Engineer: The target is dTTP/UTP pyrophosphatase from Bordetella bronchiseptica.

Target sequence: MSDATLAADPPRLYLASASPRRRELLLQIGLTHTVLRVPAPPGEDEPQHPGEAACDYVRRTARDKAERGQAWLHSQQLPDLPLLAADTTVIVDGIVLGKPADRADALRMLAALSGREHEVHTAVALCHQGRLREDVSITRVRMRALEQAELQRYCDSGEPYGKAGAYGIQGLAGAFVSHIAGSYTGVMGLPLYETAALLRSAGIAVP

Starting minibinder: SNQYDGWTKEQMDEKSDELYKRFNEIMDDLMHDPNMSEEEVAAGYAELAEIEEQFKLLEEARRRQ

Predicted starting complex, target first:
């Protein structure tokens, strides 16, 4: 959806994420947006604090992105539109699996998920008219046991890149998932039910 | 035809690592560089799509060996 005619619709919100999946998901429910690029050190999301529970971490990260984005908007005197941020974390045995740093890291993460149930937490934060609204989607996902050769082929596909836990449920890794309890769109990176509810609570029309 | 047909596993693995690094560089810019023009942003997403296509070609070439 990069047609200039489609891009002529005015944006209804800022998205503080470059994730193609989050952009696509917003468009699926009619939410035209502008990606807000907020300065930060390269490659850095806030690290998990010592002893911080994974669920607290994902909520804090989404909130911090939204607050930094709002401060950036203000400093640049940009139009006052709603600002949406999200953060996705894969959790297995209480350990956070972020986005893989390289192919070896992707293999390590997938080996940790193989044959087990894990949780995917996606927190969403909405800043609008000086008010912060938050929610989190928690989904349990079970993967079948995966042979080393399967893991290697999956990493060779390129699908792990940019994804928490080194997998994307909508793609090839869908063949690894035997059960899901929760939000499919939450696992993809933006829980549409929770996002729409936050937007409605802020008086923003959603289909 | 696939440009990677006939490559060794080593050559294909090295290319995969190169593409992975480039993917991360583009994503970081798209996340955090407020000075990108709309044209540069569009070019960034187009390059991400090309990288995904290159991974498909690499996967096909590996299977043929």
């Amino acid at each position: 959806m990069s047609d200039a005619t489609l891009a002529a619709d005015p944006p209804r919100l800022y998205l503080a994420s470059a994730s193609p999946r989050r952009r696509e998901l917003l468009l699926q429910i009619g939410l035209t947006h502008t990606v807000l690029r907020v300065p930060a050190p390269p490659g850095e999301d806030e690290p998990q604090h010592p002893g911080e529970a994974a669920c607290d971490y994902v909520r804090r990260t989404a909130r911090d992105k939204a607050e930094r984005g709002q401060a950036w908007l203000h400093s640049q005197q940009l139009p006052d539109l709603p600002l949406l941020a999200a953060d996705t974390t894969v959790i297995v045995d209480g350990i956070v699996l972020g986005k893989p740093a390289d192919r070896a890291d992707a293999l390590r993460m997938l080996a940790a998920l193989s044959g087990r149930e894990h949780e995917v937490h996606t927190a969403v934060a909405l800043c609008h008219q000086g008010r912060l609204r938050e929610d989190v989607s928690i989904t349990r996902v079970r993967m079948r046991a995966l042979e080393q050769a399967e893991l290697q082929r999956y990493c060779d596909s390129g699908e792990p890149y940019g994804k928490a836990g080194a997998y994307g449920i909508q793609g090839l890794a869908g063949a690894f998932v035997s059960h899901i309890a929760g939000s499919y769109t939450g696992v993809m990176g933006l829980p549409l039910y929770e996002t729409a509810a936050l937007l409605r609570s802020a008086g923003i029309a959603v289909p | 035809s696939n440009q990677y047909d006939g490559w060794t596993k080593e050559q294909m693995d090295e290319k995969s690592d190169e593409l992975y690094k480039r993917f991360n560089e583009i994503m970081d810019d798209l996340m955090h560089d407020p000075n990108m023009s709309e044209e540069e942003v569009a070019a960034g997403y187009a390059e991400l799509a090309e990288i995904e296509e290159q991974f498909k070609l690499l996967e096909e070439a590996r299977r043929r060996q």

Analyst: All structures and binding outcomes here are computed estimates, and none has been measured.

Engineer: The first candidate is V41D, where binder Val41 in helix 2 grazes target Arg37. What happens to binding?

Analyst: It is predicted to stay put, so the starting design remains the baseline. Asp41 forms a salt bridge with Arg37, perhaps only repaying the cost of shedding water.

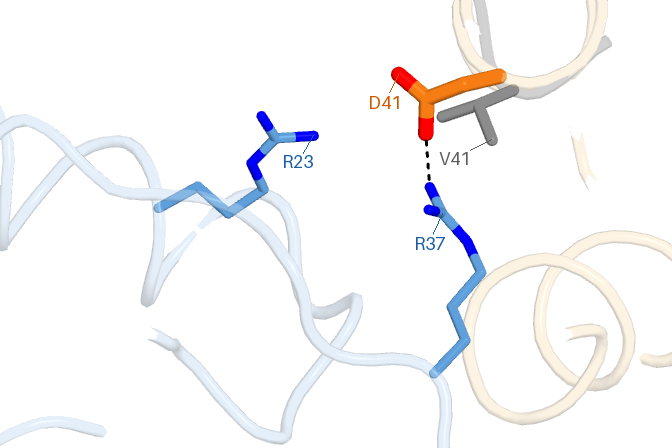
V41D beside target Arg23 and Arg37, with the old side chain gray, the new orange and target residues blue. Dashes in these pictures mark polar contacts in a single prediction; the discussion ignores those that don't recur across predictions.

Engineer: In helix 1, binder Asp13 salt-bridges target Arg103, and Tyr20 lies against target Asp102 and Tyr161. Would skipping D13W with Y20K mean missing a better binder?

Analyst: No, predicted binding declines sharply. No reliable pose emerges, so contacts cannot explain it.

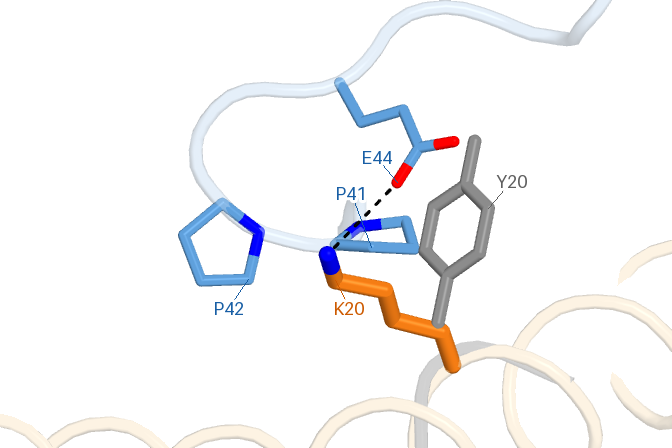
Y20K near target Pro41, Pro42 and Glu44, with the old binder overlaid on the new pose.

Engineer: Binder Val41 grazes target Arg37, while Tyr45 hydrogen-bonds to target Arg23 and the Ala18 backbone. Briefly, how do V41I and Y45D change binding?

Analyst: They leave modelled binding about as is. Ile41 rests against Arg37, and Asp45 has no lasting contact. The tyrosine may be dispensable, or the added packing may compensate.

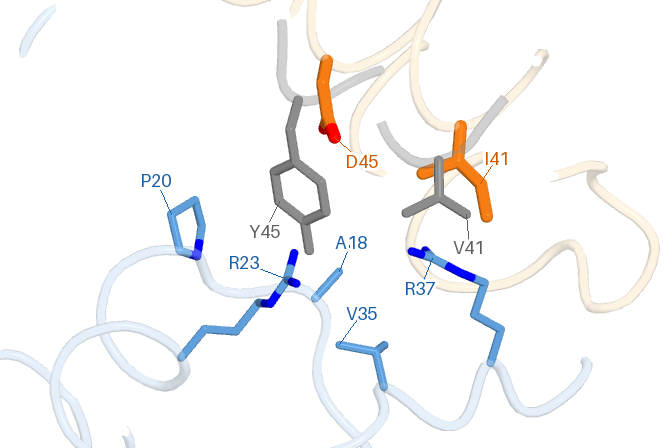
Y45D and V41I with target Ala18, Arg23 and Arg37.

Engineer: Binder Ser16 has no stable contact, loop residue Met36 brushes target Arg37, and Glu59 meets target Ser157. Are S16Y, M36Y and E59S likely to be harmful?

Analyst: Yes, together they are predicted to weaken binding. The pose is too uncertain to show why.

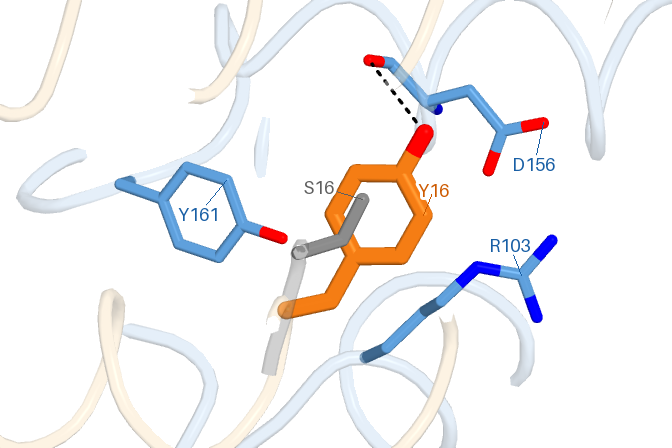
S16Y near target Arg103, Asp156 and Tyr161.

Engineer: Binder Phe23 touches target Tyr161, His32 hydrogen-bonds to the target's Val38 backbone, and Asp33 skims target Arg37. Up, down or flat for F23T, H32Q and D33Y?

Analyst: Down, by prediction. Replacing the two rings may cost packing, but there is no dependable pose to check.

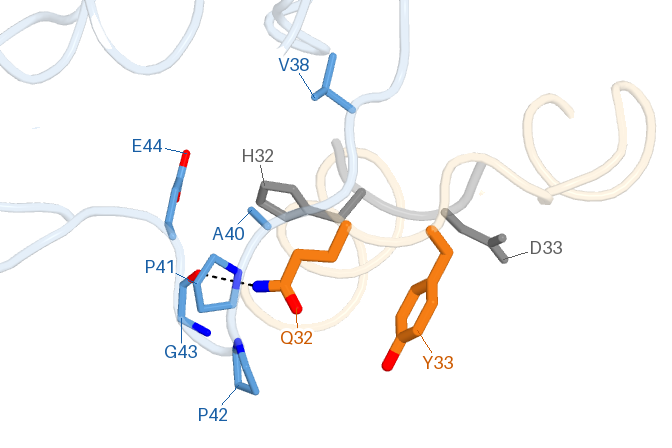
H32Q and D33Y near target Val38 and Ala40.

Engineer: Binder Met31, late in helix 1, sits against target Ser17 and Ala18. Does M31D help, hurt or do neither?

Analyst: It helps predicted binding greatly and becomes the baseline. Asp31 hydrogen-bonds to the Ala18 backbone, and its own backbone pairs with that of target Val38. The binder's Leu30 backbone also bonds to target Arg37. These target loops expose polar backbone groups, which probably suit a short hydrogen-bond acceptor better than greasy methionine.

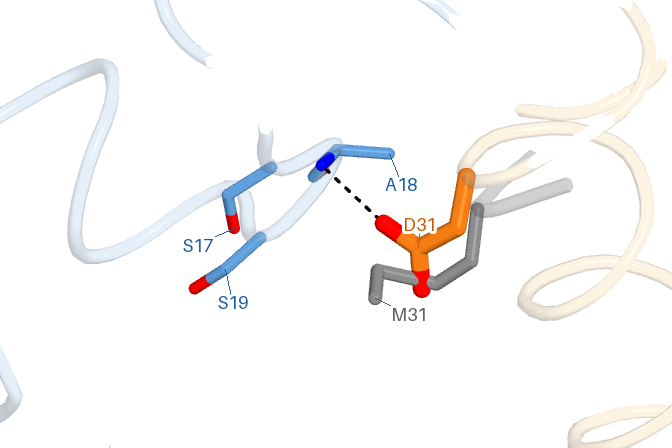
M31D with target Ser17, Ala18 and Ser19.

Engineer: Binder Asp13 now only grazes target Arg103, whose backbone bonds to binder Asp17. What happens with D13S and D17E?

Analyst: Binding is expected to stay put. Ser13 loses touch while Glu17 keeps the bond, so apparently little is sacrificed.

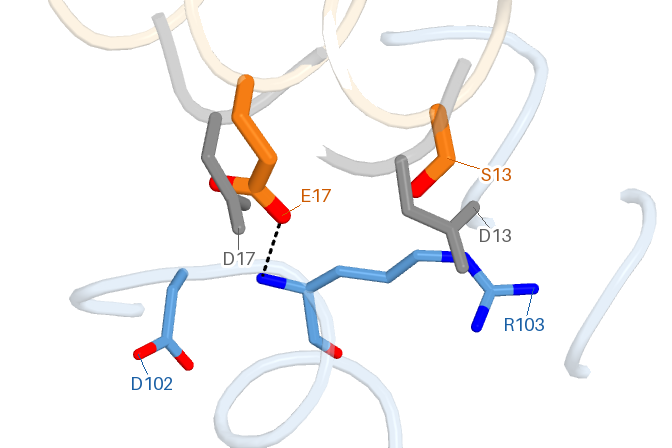
D17E and D13S with target Asp102 and Arg103.

Engineer: Binder Phe23 brushes target Gly162, while Val41 and Glu59 rest on target Arg37 and Ser157. Would skipping F23D, V41E and E59Q mean missing an improvement?

Analyst: No, predicted binding is about the same. Glu41 salt-bridges target Arg23 and Arg37, and Gln59 bonds to the target's Arg153 backbone. Asp23 sits free and binder Asp31 loses its backbone pairing, possibly cancelling those gains.

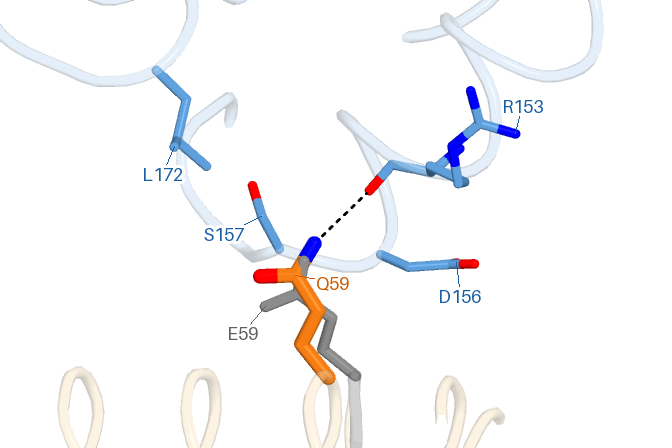
E59Q with target Arg153, Asp156 and Ser157.

Engineer: Binder Met27 contacts target Ala18, Asp33 skims target Arg37, and Val41 leans on that arginine. How do M27E, D33N and V41D change binding?

Analyst: They erode it in the model. Asp41 salt-bridges Arg37 and Asn33 still skims it, but Glu27 only grazes target Gly162, and binder Asp31 loses its backbone pairing. A charge at position 27 may fit poorly, though that edit is not isolated.

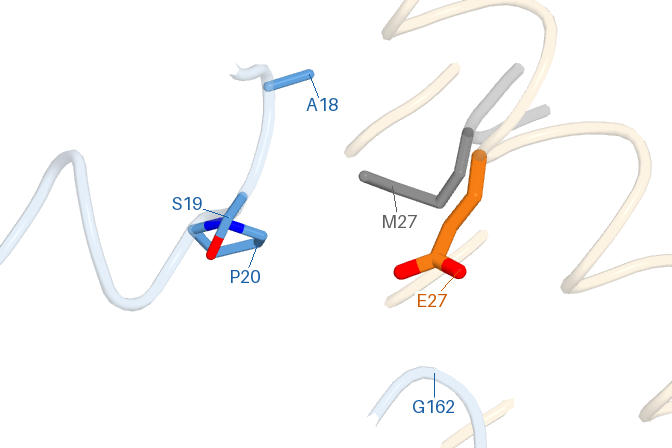
M27E with target Ala18, Pro20 and Gly162.

Engineer: Binder Asp13 and Phe23 lightly touch target Arg103 and Gly162, respectively. Are D13N and F23L likely to be harmful?

Analyst: No, they are predicted to be neutral. Asn13 settles against Arg103 and Leu23 just reaches target Tyr161 and Gly162, seemingly minor changes.

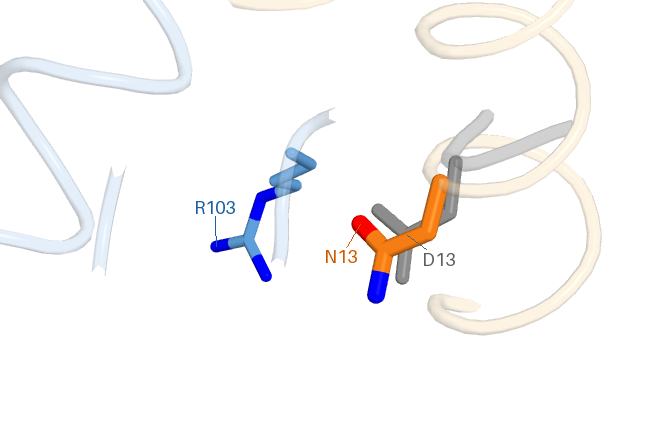
D13N beside target Arg103.

Engineer: Binder Lys9 sits near like-charged target Arg103, Met27 contacts target Ala18, and Leu30 bonds through its backbone to target Arg37. Up, down or flat for K9E, M27W and L30Q?

Analyst: Computed binding goes down. Glu9 sits free, Gln30 keeps the bond, and Trp27 covers target Ala18 and Pro20. Binder Tyr45 loses both hydrogen bonds, perhaps crowded by the tryptophan.

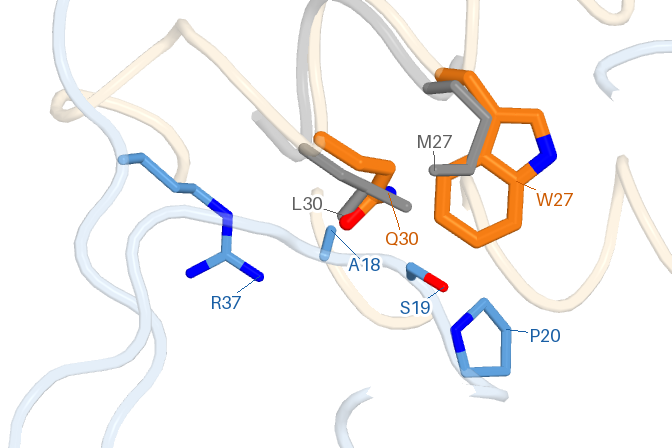
M27W and L30Q with target Ala18, Pro20 and Arg37.

Engineer: How would you rate D13N alone, where binder Asp13 grazes target Arg103?

Analyst: Neutral, by prediction. Asn13 again lies against Arg103, suggesting that this baseline does not need the charge.

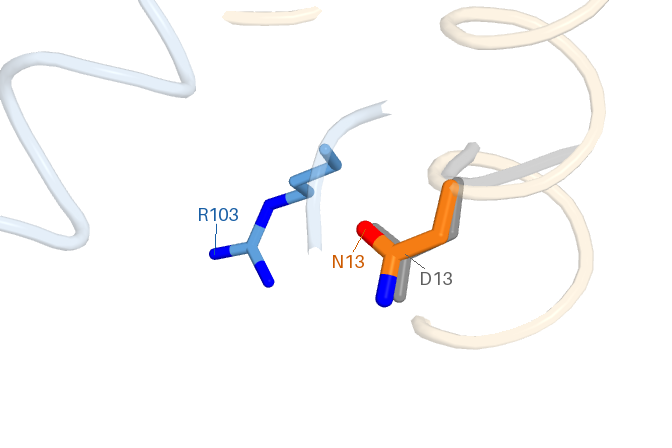
D13N with target Arg103.

Engineer: Binder Asp17 bonds to the target's Arg103 backbone, and Gly44 in helix 2 has no regular partner. What happens with D17E and G44A?

Analyst: Predicted binding stays put. Glu17 preserves the bond and Ala44 gains no partner. Alanine generally favors helices, but no benefit shows here.

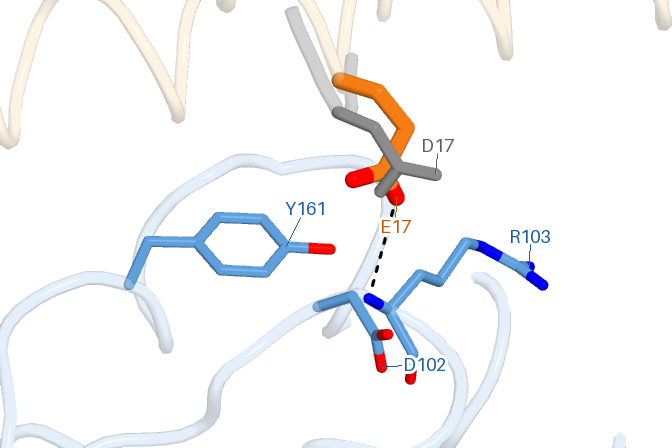
D17E with target Asp102, Arg103 and Tyr161.

Engineer: Pro34 in the binder's loop nestles against target Pro39 and Trp72. Would skipping P34N mean missing a better binder?

Analyst: No, it is expected to bind similarly. Asn34 meets target Arg37 and Trp72, so the proline ring seems replaceable.

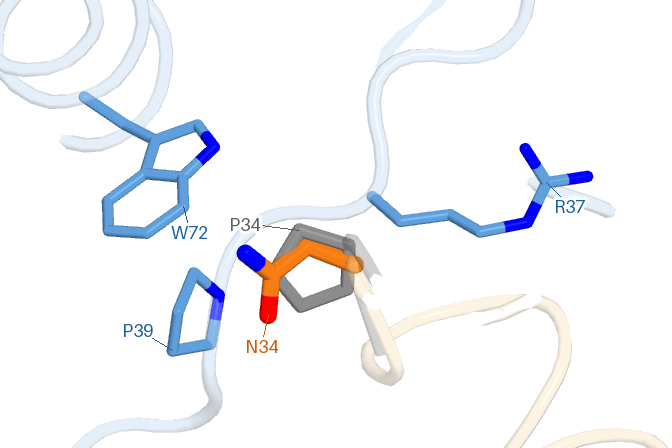
P34N with target Arg37, Pro39 and Trp72.

Engineer: D17K reverses the charge of binder Asp17, which bonds to the target's Arg103 backbone. How does binding change?

Analyst: Modelled binding is left about as is. Lys17 disengages, while binder Tyr20 trades target Pro100 for contacts including Arg103 and Cys155, which may compensate.

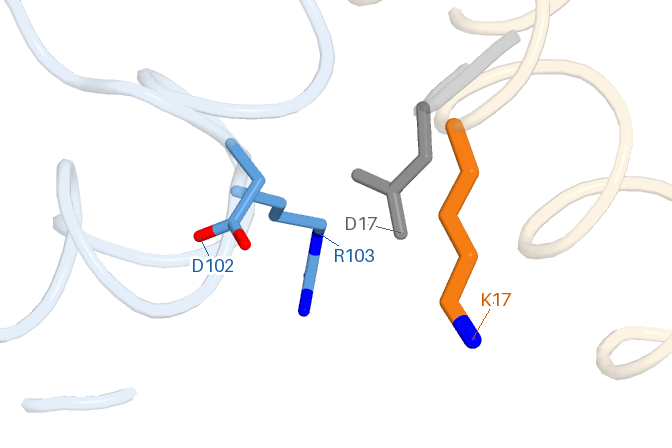
D17K near target Asp102 and Arg103.

Engineer: Binder Asp33 skims target Arg37. Is D33N alone likely to be harmful?

Analyst: No, the prediction is neutral. Asn33 remains just as peripheral, probably why its charge matters little. The baseline still carries only M31D.

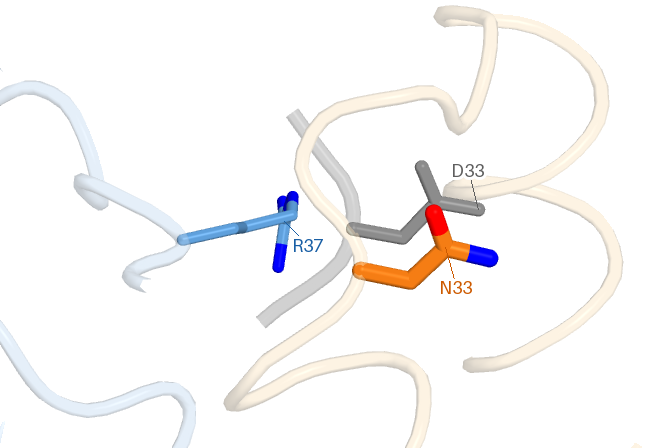
D33N beside target Arg37.

Engineer: Binder Ser16 sits free and Met36 brushes target Arg37. Binder Tyr20 bonds to the backbones of target Pro100 and Gly162 and lies against Pro100, Ala101 and Tyr161. Up, down or flat for S16D, Y20I and M36W?

Analyst: Predicted binding goes far up, and all three join the baseline. Asp16 salt-bridges target Arg103, Ile20 fits against target Asp102, Arg103 and Tyr161, and Trp36 has no lasting contact. A charge pair beside compact hydrophobic packing is a plausible reason, but no edit can be credited alone.

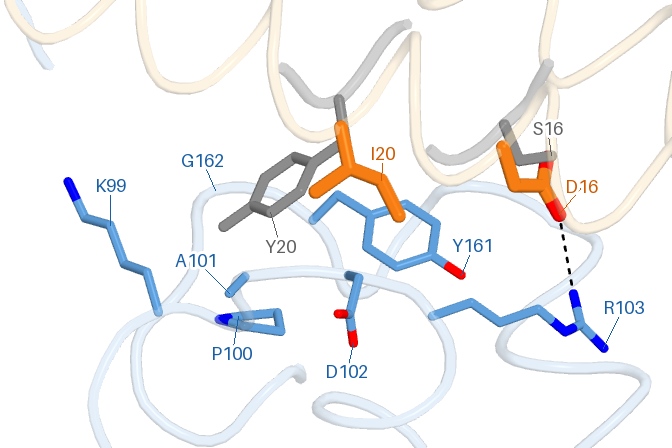
Y20I and S16D with target Pro100, Asp102, Arg103 and Tyr161.

Engineer: Binder Phe23 now rests on target Gly162, and Asp33 still skims target Arg37. Rate F23L with D33N: helps, hurts or neutral?

Analyst: The pair helps predicted binding and is carried forward. Leu23 lies against target Tyr161, while Asn33 stays peripheral. Both edits appear in earlier neutral candidates, so context may matter: perhaps leucine fits better beside binder Ile20.

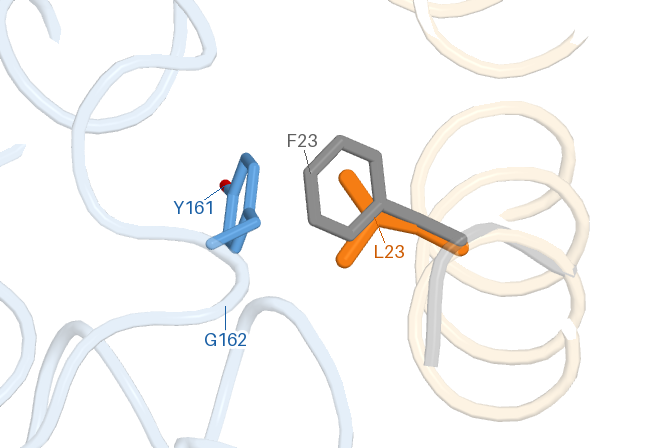
F23L with target Tyr161 and Gly162.

Engineer: Binder Ile20 contacts target Asp102, Arg103 and Tyr161, and Asn33 grazes target Arg37. What happens with I20Y and N33D?

Analyst: Predicted binding falls steeply, and the baseline stands. No trustworthy pose remains. Since the swap at 33 alone is neutral on an earlier baseline, the bulkier tyrosine is the likelier cause.

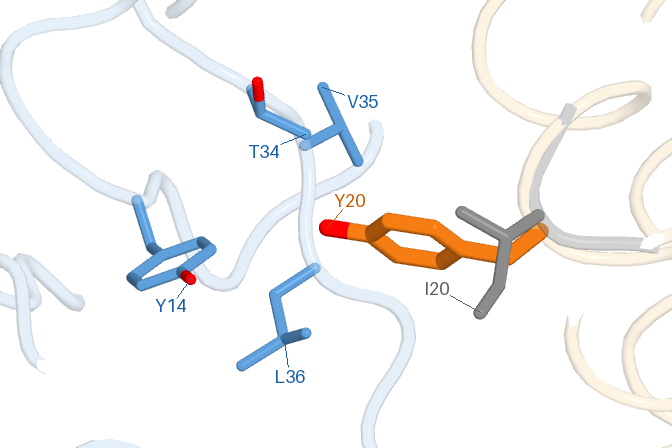
I20Y near target Tyr14, Thr34, Val35 and Leu36, with the old binder overlaid on the new pose.

Engineer: Which design comes out best overall?

Analyst: The one carrying S16D, Y20I, F23L, M31D, D33N and M36W. It has a confidently modelled interface and is predicted to bind far better than the start.

Final sequence: SNQYDGWTKEQMDEKDDELIKRLNEIMDDLDHNPNWSEEEVAAGYAELAEIEEQFKLLEEARRRQ

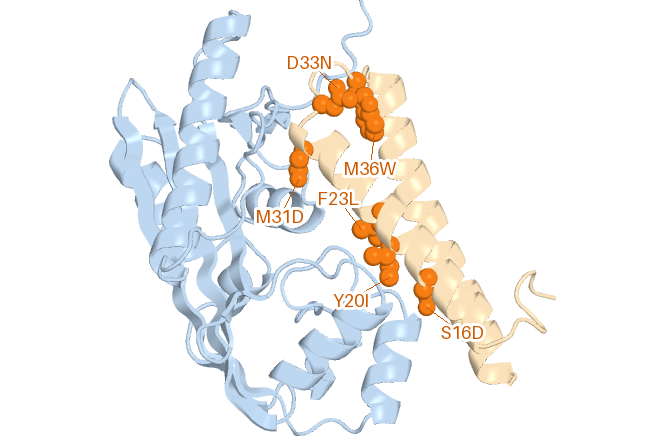
The final complex, with the target pale blue, the binder pale orange and changed side chains as orange spheres.

Engineer: What does this target want from a binder?

Analyst: The predictions favor two anchoring regions. One is polar: aspartate at binder position 31, the only edit to help on its own, bonds to the target backbone at Ala18 and Val38, flanked by hydrogen bonds from binder Leu30 and His32.

The other surrounds target Arg103 and Tyr161. There, combined edits favor an acid at binder position 16 and aliphatic side chains at 20 and 23. Binder Phe55, Glu59 and Arg62 extend this patch over target Asp156 to Gly158, though their individual value is untested.

Binder positions 13, 17, 34 and 41 appear tolerant, and extra salt bridges from 41 bring no predicted gain. With the caution that these edits come in groups, the predictions argue against glutamate or tryptophan at 27, lysine at 20, and restoring tyrosine at 20 once the aliphatic patch is in place.